# Editing a helical minibinder against HslV

A lone phenylalanine provides the only aromatic ring in this site on HslV, the peptidase subunit of an ATP-dependent protease from Escherichia coli. It sits on a helix rich in acidic residues, with a basic strand and a hydrophobic patch completing most of the site.

Target sequence: MTTIVSVRRNGHVVIAGDGQATLGNTVMKGNVKKVRRLYNDKVIAGFAGGTADAFTLFELFERKLEMHQGHLVKAAVELAKDWRTDRMLRKLEALLAVADETASLIITGNGDVVQPENDLIAIGSGGPYAQAAARALLENTELSAREIAEKALDIAGDICIYTNHFHTIEELSYKA

Starting binder, 64 residues: NKEIDEALKILKEISFGALEWLFAGLDEAEDPDKEFDRRKEVVAFIMDENYEARRILFKIKAAQ

All structures and outcomes here, including any effect on binding, are computed predictions and not laboratory measurements. Each candidate is made from the best design so far, called the baseline, and compared with it.

## A44F and R55K

On the binder's second helix, A44 rests against target A52 and F55. Binder R55 pairs with target D41 while lying against the like-charged R37. The candidate is far inferior by the score and is discarded. No reliable bound arrangement emerges, so new contacts cannot be described. A ring may not fit where alanine sits, but the two edits are not separated.

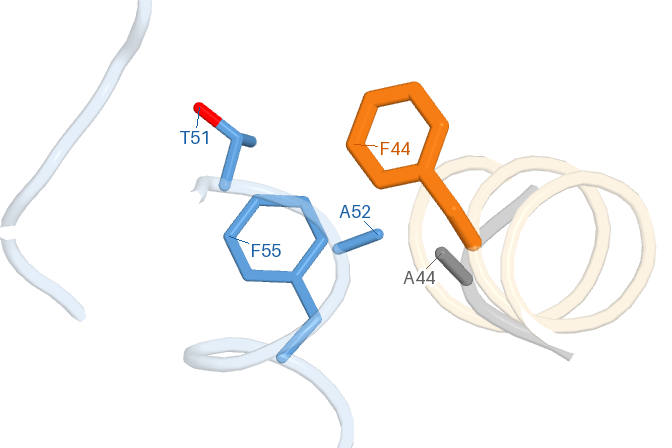
Binder A44F, with the old side chain in gray, the new one in orange and target T51, A52 and F55 in blue. Each close-up shows one of several predicted models, with close polar atoms joined by dashes; the discussion ignores those that don't recur across predictions.

## E20D and M47F

E20, on the binder's first helix, forms a salt bridge with target R63, and M47, on the second, touches target E59. By the score this pair is far superior, and it becomes the baseline. D20 preserves the bridge, while F47 spreads across target F55, T56 and E59. The ring's broader packing is the likelier cause, although neither edit is tested alone.

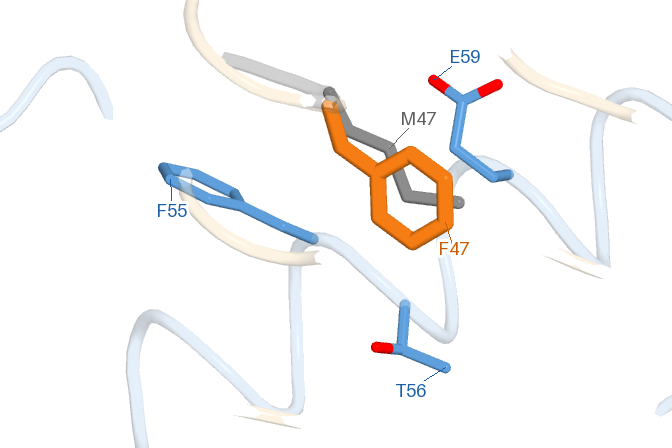
Binder M47F beside target F55, T56 and E59.

## R54Y

Binder R54, on the second helix, makes a salt bridge with target E59. Tyrosine proves superior by the score and is carried forward. Y54 only grazes target loop residues N40 and D41, and target E59 loses both the bridge and its hydrogen bond with binder S15. These contacts do not explain the gain.

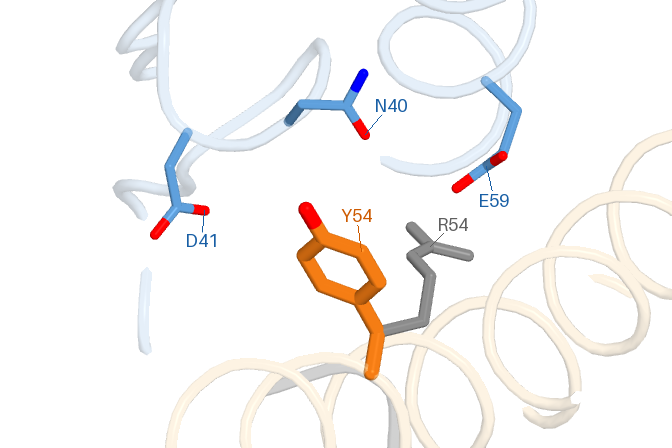
Binder R54Y with target N40, D41 and E59.

## L22T

L22, on the binder's first helix, leans on target T56. The score is essentially unchanged, and the baseline stays. T22 makes no lasting target contact, which suggests that the leucine's packing is dispensable or offset by shifts elsewhere.

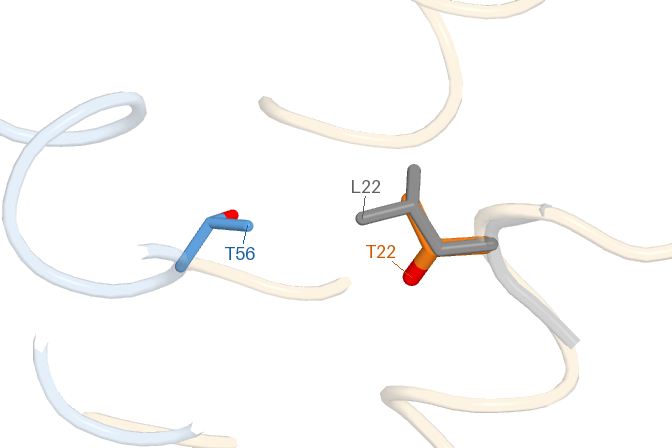
Binder L22T near target T56.

## K40Q and Y54R

K40, on the binder's second helix, lies against target A52 and forms a salt bridge with D53. Binder Y54 brushes target N40 and D41. Together the edits are inferior by the score and are dropped. Q40 hydrogen-bonds to target D53 and T56, and R54 bridges to target E59 and E62. Undoing the favorable tyrosine edit probably accounts for the decline, despite arginine's salt bridges.

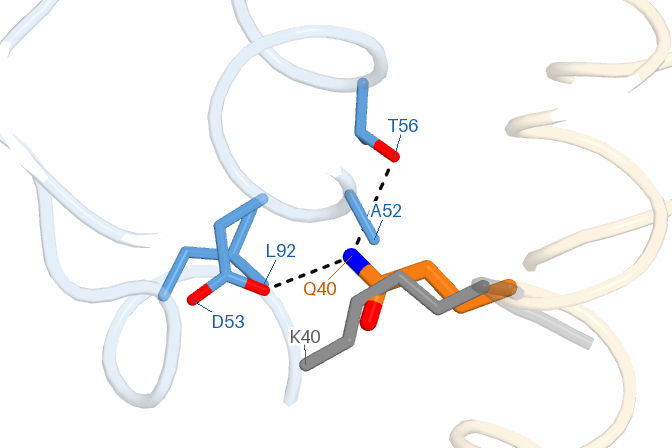
Binder K40Q with target A52, D53, T56 and L92.

## F47L and F58K

Binder F47 covers target F55, T56 and E59, while F58, farther along the second helix, rests on target N40 and D41. The result is inferior by the score, so both rings stay. L47 reaches only target E59, whereas K58 hydrogen-bonds to target N40 and pairs with D41. Lost coverage at position 47 is a plausible cause, since leucine's footprint resembles that of the earlier methionine.

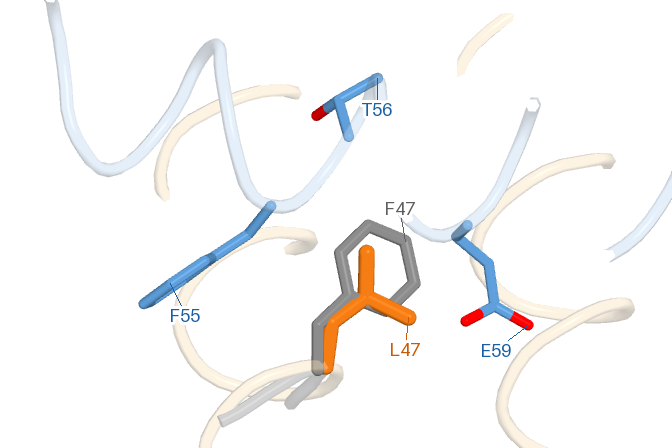
Binder F47L beside target F55, T56 and E59.

## F58N

This edit replaces the binder ring lying on target N40 and D41 with a small amide. Candidate and baseline are about level by the score, and F58 remains. N58 just skims target D41, so the ring's packing appears to contribute little.

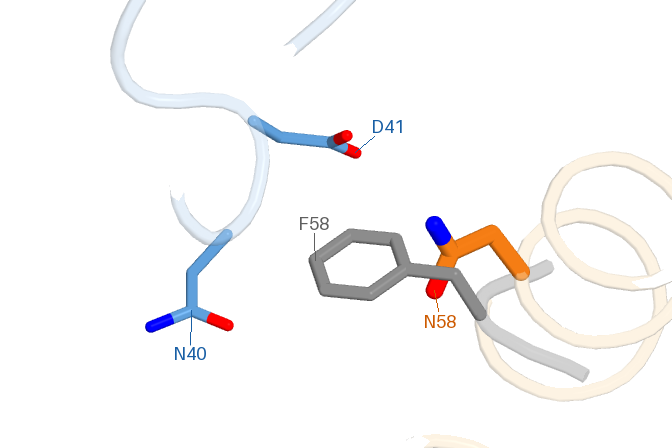
Binder F58N near target N40 and D41.

## K40Q and R55Q

Binder K40 contacts target A52 and pairs with D53, while binder R55 has no stable partner in this baseline. Slightly superior by the score, the candidate becomes the new baseline. Q40 trades the salt bridge for hydrogen bonds to target D53 and T56, and Q55 lightly touches target R37 and D41. An amide can both donate and accept hydrogen bonds, which may suit position 40. Removing a positive charge near target R37 could also explain the small gain.

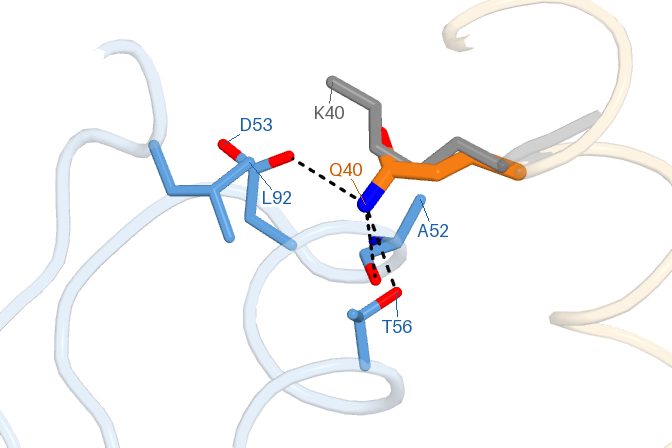
Binder K40Q among target A52, D53, T56 and L92.

## F47R and Q55E

Binder F47 sits on target F55, T56 and E59, and binder Q55 grazes target R37 and D41. The charged replacements are far inferior by the score and are not kept. The binder can no longer be placed with confidence. Arginine probably substitutes poorly for the ring's nonpolar packing, and binder E55 may also repel target D41.

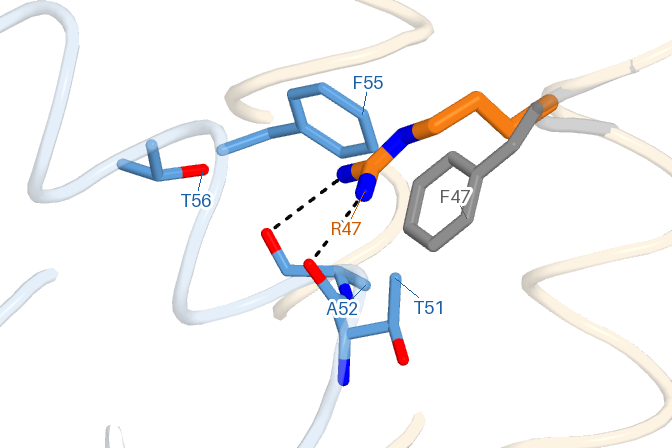
Binder F47R, with the old binder laid onto the new pose and target T51, A52, F55 and T56 drawn.

## Q40N and F58N

Binder Q40 touches target A52 and hydrogen-bonds to D53 and T56, while binder F58 covers target N40 and D41. The score hardly moves, leaving the baseline in place. Binder N40 keeps both hydrogen bonds but loses target A52, and N58 hydrogen-bonds to target D41. Either amide length seems acceptable at position 40.

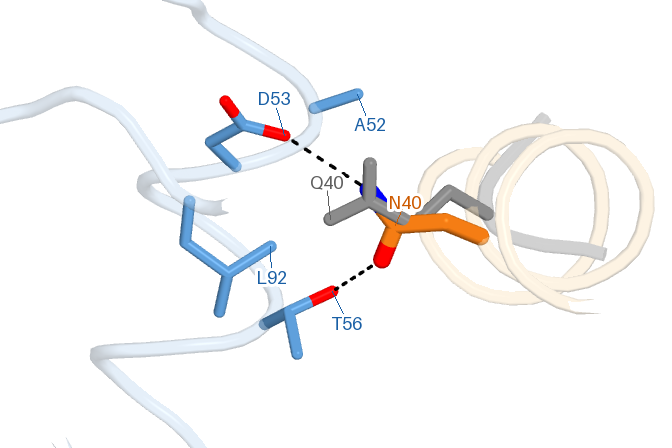
Binder Q40N with target A52, D53, T56 and L92.

## F16K and E52K

F16, on the binder's first helix, lies across target E62, R63 and E66. E52, on the second, pairs with target K33. By the score this is roughly a tie, and neither edit is adopted. K16 makes a salt bridge with target E66 and a backbone hydrogen bond to R63, while K52 finds no steady partner. Polar contacts may compensate for the lost ring on this charged surface.

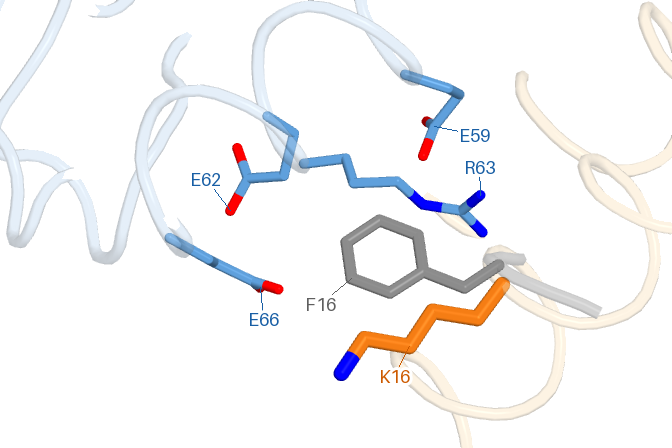
Binder F16K with target E59, E62, R63 and E66.

## E52K

Here the only edit reverses the charge of binder E52, the partner of target K33. Alone, it is slightly inferior by the score, so E52 stays. K52 again holds no target contact. The lost salt bridge likely carries a small cost, which F16K may have masked in the previous candidate.

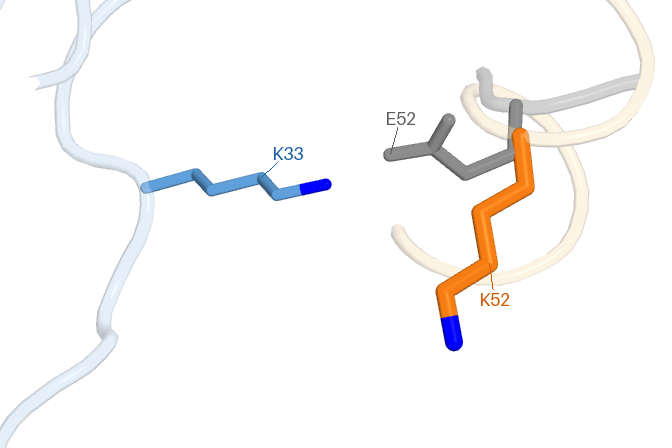
Binder E52K near target K33.

## Q40H and Y54L

Binder Q40 hydrogen-bonds to target D53 and T56, and binder Y54 now does so to target N40. The candidate comes out far inferior by the score and is set aside. H40 presses against target A52, D53 and T56 but hydrogen-bonds only to T56, while L54 makes no stable contact. A bulky ring at position 40, the missing tyrosine or both may be responsible.

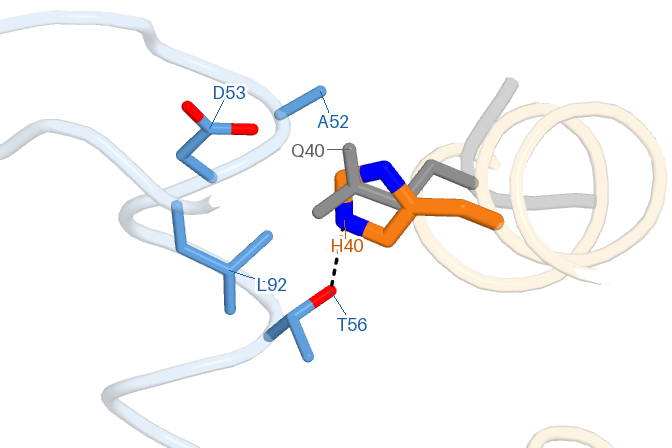
Binder Q40H among target A52, D53, T56 and L92.

## V43S and I56K

Neither V43 nor I56, both on the binder's second helix, consistently touches the target. Their replacements are inferior by the score, and the baseline holds. S43 and K56 also lack target contacts, and binder E52 loses its bridge to target K33. The effect is probably indirect, as the hydrophobic originals may support the binder's own fold.

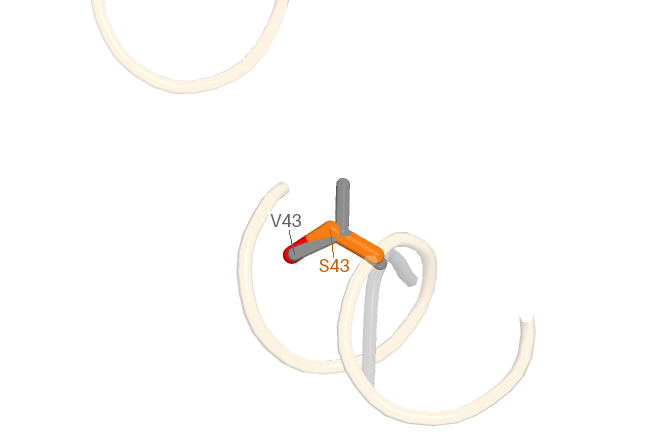
Binder V43S, with no target residue close enough to draw.

## D20Q and D48V

Binder D20 pairs with target R63. D48, on the binder's second helix, pairs with target R36 and touches F55. Removing both acids gives a candidate far inferior by the score, and it is rejected. Q20 has no lasting contact, and V48 retains only target F55. Losing the two salt bridges is the likely cause, though their shares are unknown.

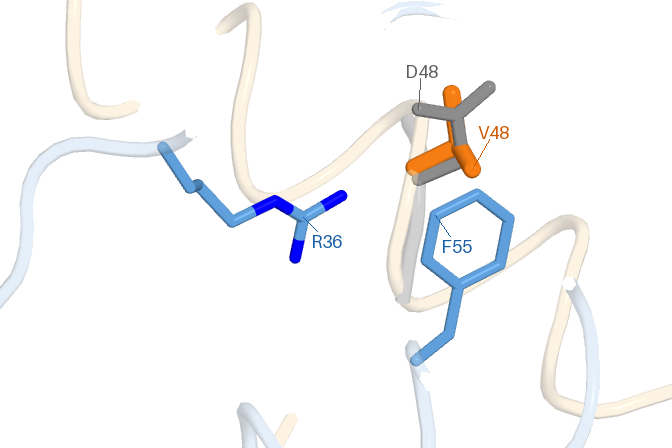
Binder D48V beside target R36 and F55.

## The design with E20D, K40Q, M47F, R54Y and R55Q

The best design overall carries these five edits. It is far superior to the start by the score, and its interface is predicted with confidence.

Final sequence: NKEIDEALKILKEISFGALDWLFAGLDEAEDPDKEFDRRQEVVAFIFDENYEAYQILFKIKAAQ

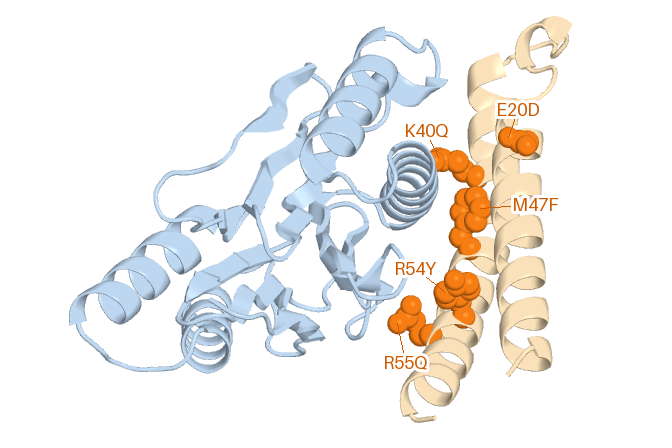
The final complex, with the target in pale blue, the binder in pale orange and side chains that differ from the start as orange spheres.

## What HslV wants from a binder

The predictions favor phenylalanine at binder position 47, spanning target F55, T56 and E59, and acids at 20 and 48, facing target R63 and R36. These preferences are inferred from paired edits. Single edits support tyrosine over arginine at 54 and, slightly, glutamate over lysine at 52. An amide at 40 suits target D53 and T56. Binder F23, L26 and F36 cover the target's hydrophobic M88, L89 and L92, although no edit tests them.

Binder positions 16, 22 and 58 appear to tolerate polar residues. Subject to the same caution about paired edits, the predictions disfavor a large ring at 44, leucine or arginine at 47, histidine at 40 with leucine at 54, removal of the acids at both 20 and 48, and polar replacements for V43 and I56.